The starting design is a 68-residue minibinder whose two helices lie against a helical, largely nonpolar face of its target, a phasin family protein from Pseudomonadota.

Target sequence: MILTQEQFFAVQQSNLESLYSLTSKAIEGFEKLVELNMRVAKAALTENLDGARRALSATDPRDLLEVHASLVQPAGEKAMAYARHLYEITSETQKELANVAKAMLTEGSQKLPQ

Starting design: SISEMIEFVTENIEKNDELMAKLAKMIKESGEGSPIGKILSIAYAAHAAYNAYLDEVKDQLEEEAAEQ

Modelled complex:
Amino acid sequence: MILTQEQFFAVQQSNLESLYSLTSKAIEGFEKLVELNMRVAKAALTENLDGARRALSATDPRDLLEVHASLVQPAGEKAMAYARHLYEITSETQKELANVAKAMLTEGSQKLPQ
Amino acid sequence: SISEMIEFVTENIEKNDELMAKLAKMIKESGEGSPIGKILSIAYAAHAAYNAYLDEVKDQLEEEAAEQ
């Protein structure tokens, strides 16, 4: 081994802290994705139940057309909103990982022989 | 002591393996080709690389202990 016992533990502790920081940021991104998907699923369920309730109460064919339109018309907006949130989560997570990697390189260069 | 260093390395190999199993589950749940799944795979690979390093360090420490 290249260093004293104290230096060995200090190096390993530093490496572990960086590794766990990187992993923590990745897991945070996953948790945000799960939360987003749960919100979307709950909203979709609620809207479909409301639509079914209105369709079952309809006595006029125009009411059924209105129910159909109300479910279809906002779908494009919801798809775009979901894509935007997904992009934001992914982009922020990648940025945080890059910051951790940059910090690891800076600390590593302080310990390299020259 | 060398014994304490070997124990430290062994314990951290085990902790990394456990976390890799958790990450693998999250990757599957995210969709393996998804952007978040790919980000989680980077963390998985980093833990795997560090475990390979720790395995080598453990071998060197065990050789040193046998010389005493």

At one end, binder Met5 rests on target Gln5, Phe8 and Phe9. Midway, binder His47 hydrogen-bonds to target Thr23. At the other end, binder Ile36, Ile39 and Leu40 cover a patch around target Ala26, Phe30 and Thr90. All structures and binding effects here are computed rather than measured.

## Mutant 1

The binder receives isoleucine in place of Val9 and Ala43, aspartate in place of Pro35, and alanine in place of Leu61. Val9 and Leu61 graze target Phe8, Pro35 meets target Thr90, and Ala43 meets target Thr23.

Predicted binding is unchanged, so the starting design remains the working design. Ile9 settles against target Phe8 and Ile43 adds target Leu22, while Asp35 and Ala61 lose contact. Gains and losses may cancel.

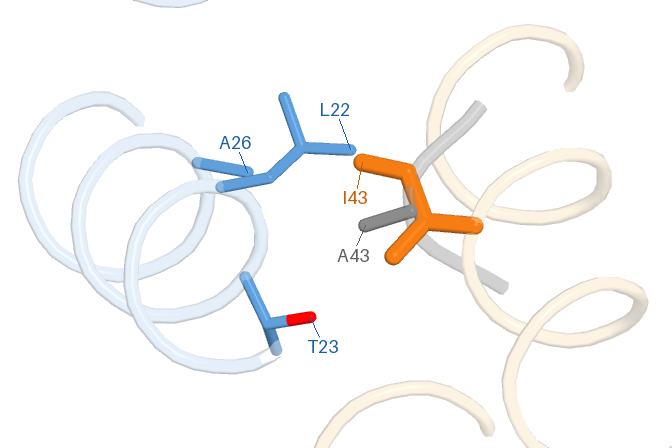
Isoleucine (new, orange) in place of Ala43 (old, gray), beside target Leu22, Thr23 and Ala26 (blue). Each close-up shows one of several predicted models, with close polar atoms joined by dashes; the discussion ignores those that don't recur across predictions.

## Mutant 2

Tyrosine goes in place of Met5 and Leu61, both near target Phe8, and glutamine in place of His47, the partner of target Thr23.

The mutant ranks far worse, with no reliable pose. Bulky rings may crowd target Phe8, or glutamine may fail to reproduce histidine's hydrogen bond.

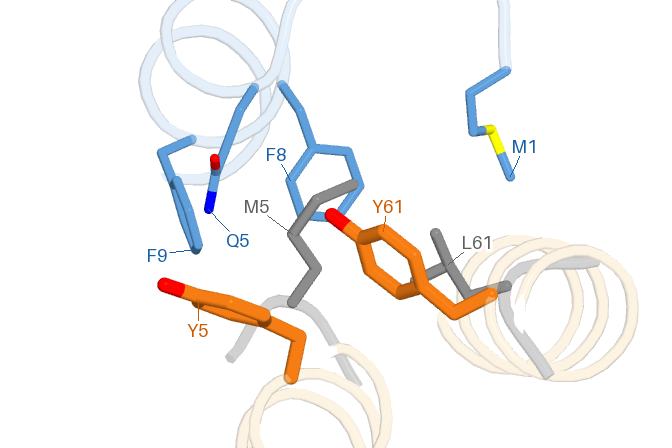
Tyrosine in place of Met5 and Leu61, overlaid on the earlier pose near target Phe8 and Phe9.

## Mutant 3

This mutant has valine in place of Asn16, methionine in place of Leu40, leucine in place of Ala43 and phenylalanine in place of Ala46. Asn16 and Ala46 skim target Leu19, while the others touch target Thr23, Ala26 and Phe30.

Predicted binding is greatly reduced, and the placement is uncertain. Enlarging two alanines together could hold the helices off the target.

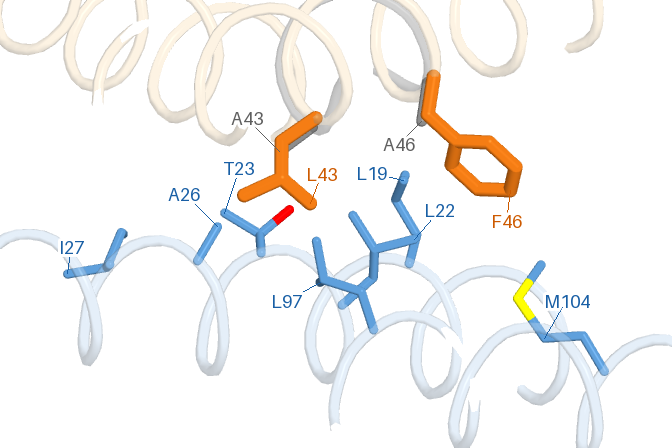
Leucine and phenylalanine in place of Ala43 and Ala46, overlaid on the earlier pose near target Leu19, Leu22 and Thr23.

## Mutant 4

Serine in place of binder Phe8 and asparagine in place of Tyr50 remove rings contacting target Gln12 and Leu16. Leucine in place of Met26 and alanine in place of Glu29 alter two neighbors of target Phe30.

The combination ranks better and becomes the working design. Ser8 keeps target Phe9, Asn50 keeps target Leu19, and Leu26 and Ala29 still meet target Phe30. Removing a charge beside that ring may help, though no substitution is isolated. Tyr50's hydrogen bond to target Gln12 appears dispensable.

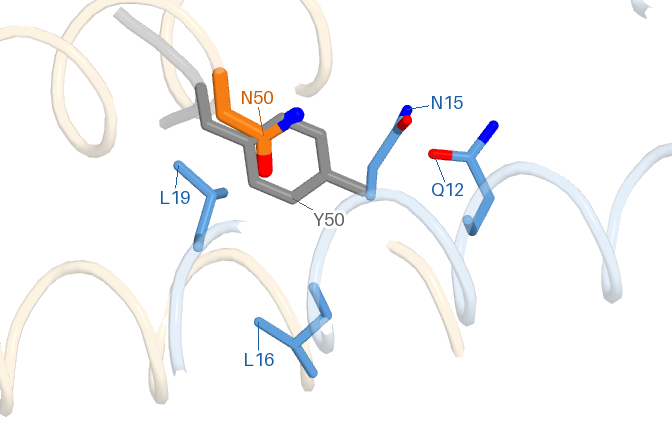
Asparagine in place of Tyr50, with target Gln12, Asn15, Leu16 and Leu19.

## Mutant 5

Alanine stands in place of Lys25, aspartate in place of Ala52 and lysine in place of Asp59. None of the originals steadily touches the target.

Predicted binding is unchanged, and the working design stays. The new residues also lie off the interface, which probably explains the tolerance.

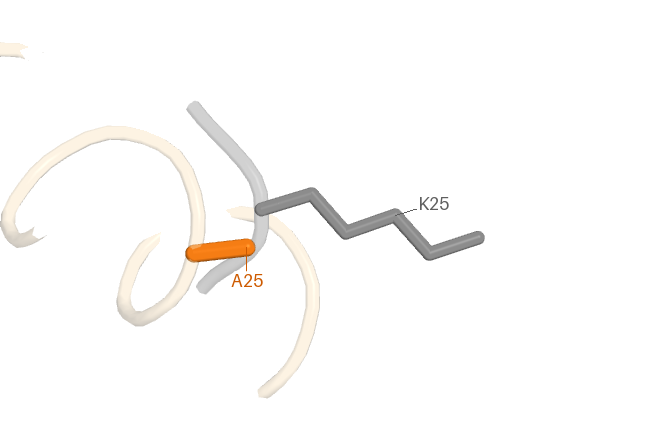
Alanine in place of Lys25, with no target residue nearby.

## Mutant 6

Tyrosine goes in place of Ile36 and Val57, and leucine in place of Ile39. Ile36 lies against target Gly29, Phe30 and Leu33, Val57 against target Phe8, and Ile39 between target Ala26 and the Thr90–Leu97 stretch.

These substitutions are predicted to impair binding severely, and no dependable pose emerges. The site around target Gly29 may be too tight for a ring.

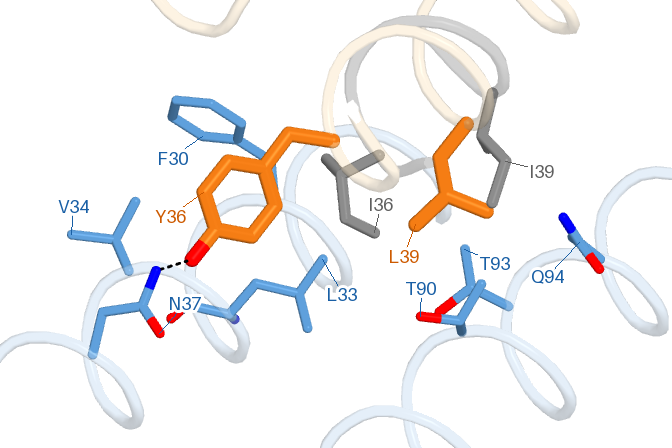
Tyrosine and leucine in place of Ile36 and Ile39, near target Phe30, Leu33 and Thr90.

## Mutant 7

The substitutions are glutamate in place of Leu23, tryptophan in place of Ser30 and histidine in place of Leu54. The originals touch target Thr23, Phe30 and, faintly, Gln12, respectively.

The mutant ranks far worse. The binder shifts: His54 hydrogen-bonds to target Gln12 and Trp30 meets target Phe30, but Glu23 scarcely reaches target Thr23, and Leu26 leaves target Ile27 and Phe30. A charge in this mostly nonpolar seam is a plausible cause.

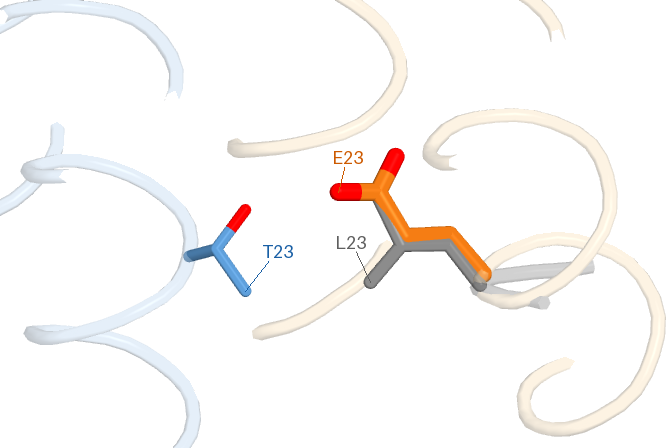
Glutamate in place of Leu23 beside target Thr23, with the old binder overlaid on the new pose.

## Mutant 8

Here tyrosine is in place of Ser1, alanine in place of Met5, lysine in place of Ile42 and phenylalanine in place of Leu61. Ser1's backbone hydrogen-bonds to target Gln5, Met5 and Leu61 touch target Phe8, and Ile42 touches target Leu97.

Predicted binding is sharply reduced, leaving the pose unresolved. Losing methionine's cover over the target's aromatic rings may contribute.

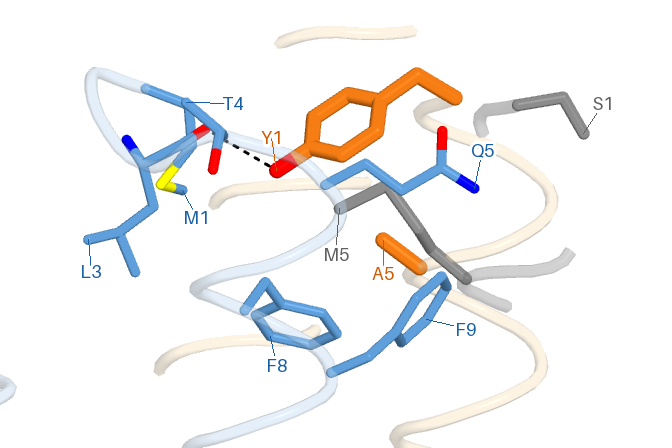
Tyrosine and alanine in place of Ser1 and Met5, near target Gln5, Phe8 and Phe9.

## Mutant 9

Phenylalanine in place of Asn12 and proline in place of Lys15 alter neighbors of target Leu16. Glutamine goes in place of Leu26, which touches target Ile27 and Phe30.

The set is expected to reduce affinity greatly and yields no trustworthy pose. Proline, lacking a backbone amide hydrogen, probably disrupts the first helix.

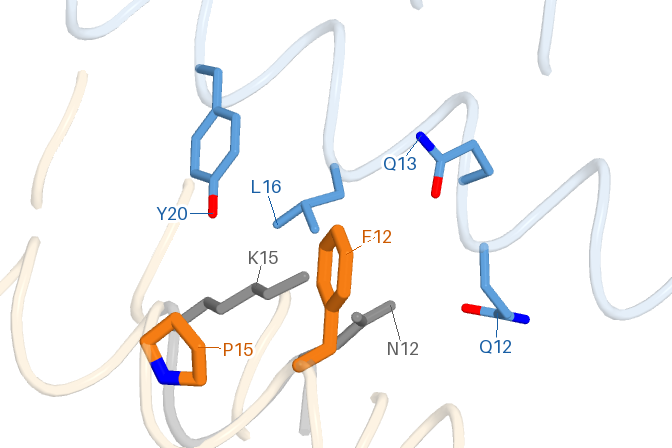
Phenylalanine and proline in place of Asn12 and Lys15, overlaid on the earlier pose near target Leu16 and Tyr20.

## Mutant 10

Aspartate goes in place of Thr10, which lies off the interface, and methionine in place of Ile36, which touches target Gly29, Phe30, Leu33 and Thr90.

The mutant ranks about the same and is not kept. Met36 retains those partners, suggesting that a flexible nonpolar chain fits too.

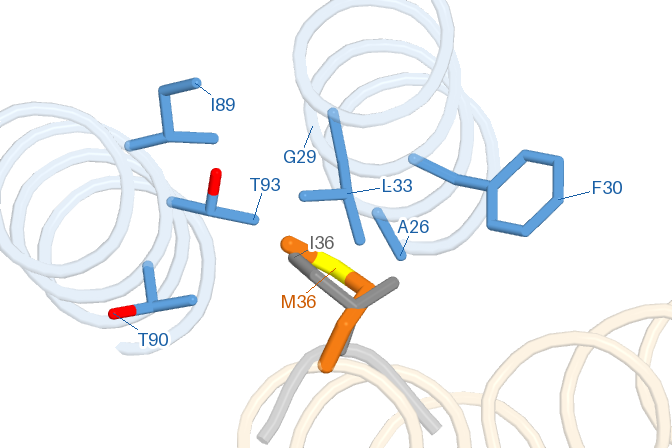
Methionine in place of Ile36, with target Gly29, Phe30, Leu33 and Thr90.

## Mutant 11

Threonine appears in place of Ala29 and Ala43, glutamate in place of Leu54 and valine in place of Leu61. The alanines meet target Phe30, Leu22 and Thr23, and the leucines lie by target Gln12 and Phe8.

Binding is predicted to weaken greatly, with no clear pose. Threonine's polarity and lower helix preference may matter more than its size, since position 43 earlier accommodates isoleucine.

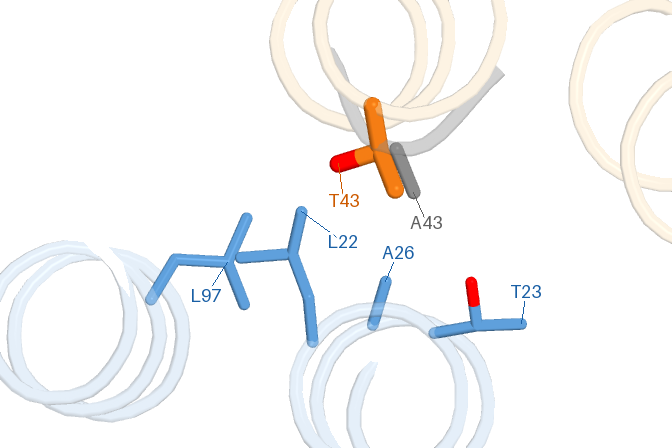
Threonine in place of Ala43, overlaid on the earlier pose near target Leu22 and Thr23.

## Mutant 12

This mutant carries alanine in place of Ser1, phenylalanine in place of Leu26 and valine in place of Ile39, whose respective target partners include Gln5, Phe30 and Thr90.

It ranks worse. Phe26 keeps leucine's contacts, but Ala1 loses the hydrogen bond to target Gln5, and Val39 no longer reaches target Ala26 or Thr90. Valine may be too short to bridge this site.

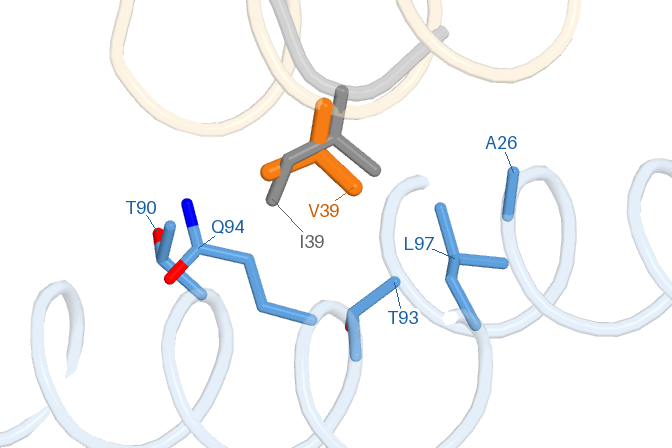
Valine in place of Ile39, with target Ala26, Thr90, Thr93, Gln94 and Leu97.

## Mutant 13

Leucine goes in place of Glu4, which brushes target Phe9, and phenylalanine in place of Leu23, which rests on target Thr23.

Predicted binding is much reduced, and the binder cannot be placed reliably. A rigid ring may not fit Leu23's space.

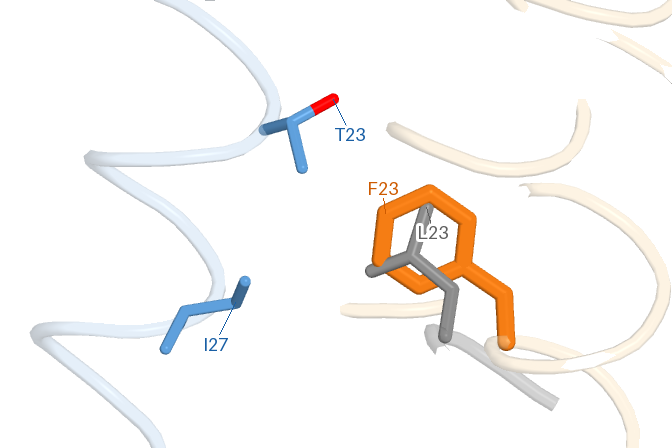
Phenylalanine in place of Leu23, beside target Thr23 and Ile27.

## Mutant 14

Methionine in place of Ile36, by target Gly29 and Phe30, now accompanies serine in place of Ile42 and Ala45. Ile42 touches target Leu97, and Ala45 has no steady partner.

Predicted binding is improved, making this the working design. Met36 keeps isoleucine's partners, and neither serine steadily touches the target. Methionine brings no gain in mutant 10, so the serines may contribute, but the contacts do not explain how.

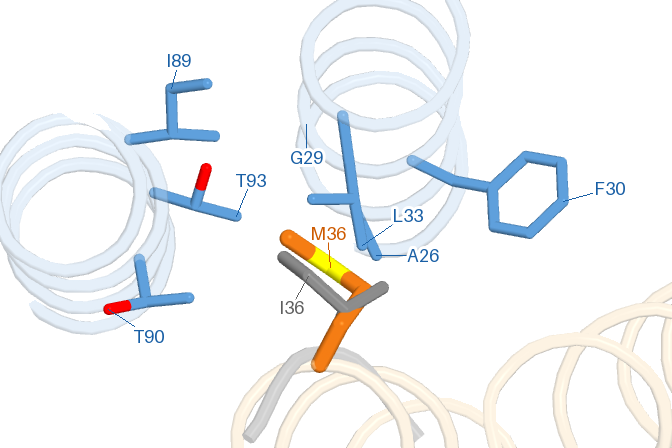
Methionine in place of Ile36, among target Gly29, Phe30, Leu33 and Thr90.

## Mutant 15

Lysine goes in place of both Ala29, which touches target Phe30, and Leu40, which touches target Ala26.

The mutant ranks far worse and lacks a credible pose. Burying charges against this nonpolar patch is probably costly.

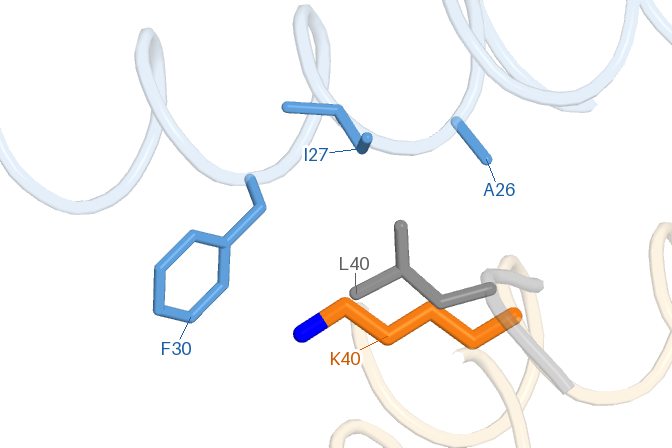
Lysine in place of Leu40, near target Ala26, Ile27 and Phe30.

## Mutant 16

Glutamine in place of Leu26 and tryptophan in place of Met36 change partners of target Phe30. Serine goes in place of Ala46, which grazes target Leu19 and Leu22, and alanine in place of Val57, on target Phe8.

Together they are predicted to impair binding severely, leaving the pose uncertain. Like tyrosine earlier, tryptophan may overfill position 36.

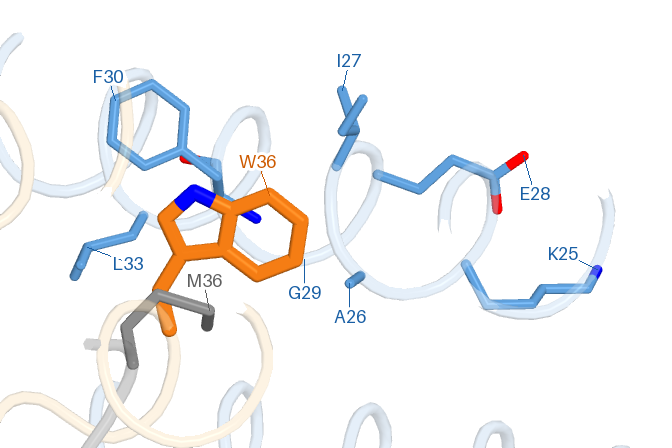
Tryptophan in place of Met36, overlaid on the earlier pose near target Gly29, Phe30 and Leu33.

## Mutant 17

Alanine goes in place of binder Leu19, on target Tyr20, and Leu26, on target Ile27 and Phe30.

The pair is expected to enhance affinity and is kept. The alanines still touch target Tyr20 and Phe30. Lys15 gains a backbone hydrogen bond to target Tyr20, Leu23 reaches target Ile27, and Leu40 regains target Phe30. Smaller side chains may let the helices seat more closely.

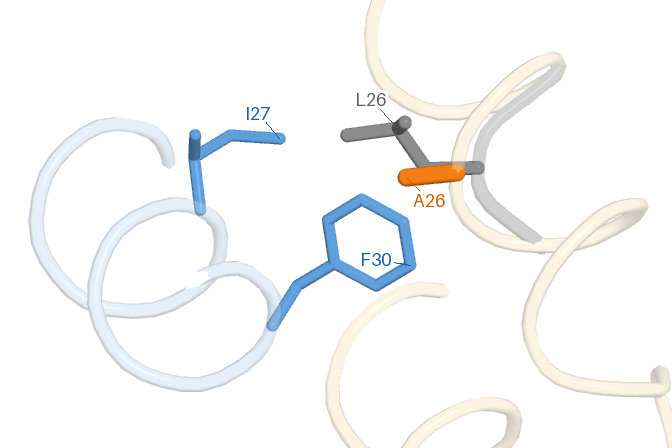
Alanine in place of Leu26, beside target Ile27 and Phe30.

## What the predictions favor

The best design, mutant 17, also carries the substitutions of mutants 4 and 14. It ranks far better than the start, with a confidently modelled interface.

Final design: SISEMIESVTENIEKNDEAMAKLAKAIKASGEGSPMGKILSSAYSAHAANNAYLDEVKDQLEEEAAEQ

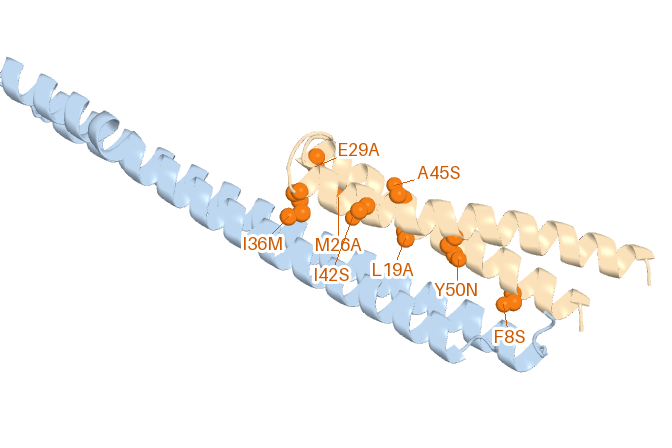
The final complex, with the target pale blue, the binder pale orange and substituted side chains as orange spheres.

The predictions favor nonpolar, nonaromatic chains at the binder's main contacts: Met5 on target Phe8 and Phe9, Leu23 on target Thr23 and Ile27, methionine or isoleucine at 36 with Leu40 around target Phe30, and Ile39 along target Thr90–Leu97. Binder His47 supplies a central hydrogen bond to target Thr23. Smaller residues are favored at binder positions 8, 19, 26, 29, 42 and 50.

Because the substitutions come in groups, the cautions are inferences: avoid aromatic rings at binder positions 23 and 36, charges at 23 and 40, shortening Met5 or Ile39, and proline within a helix.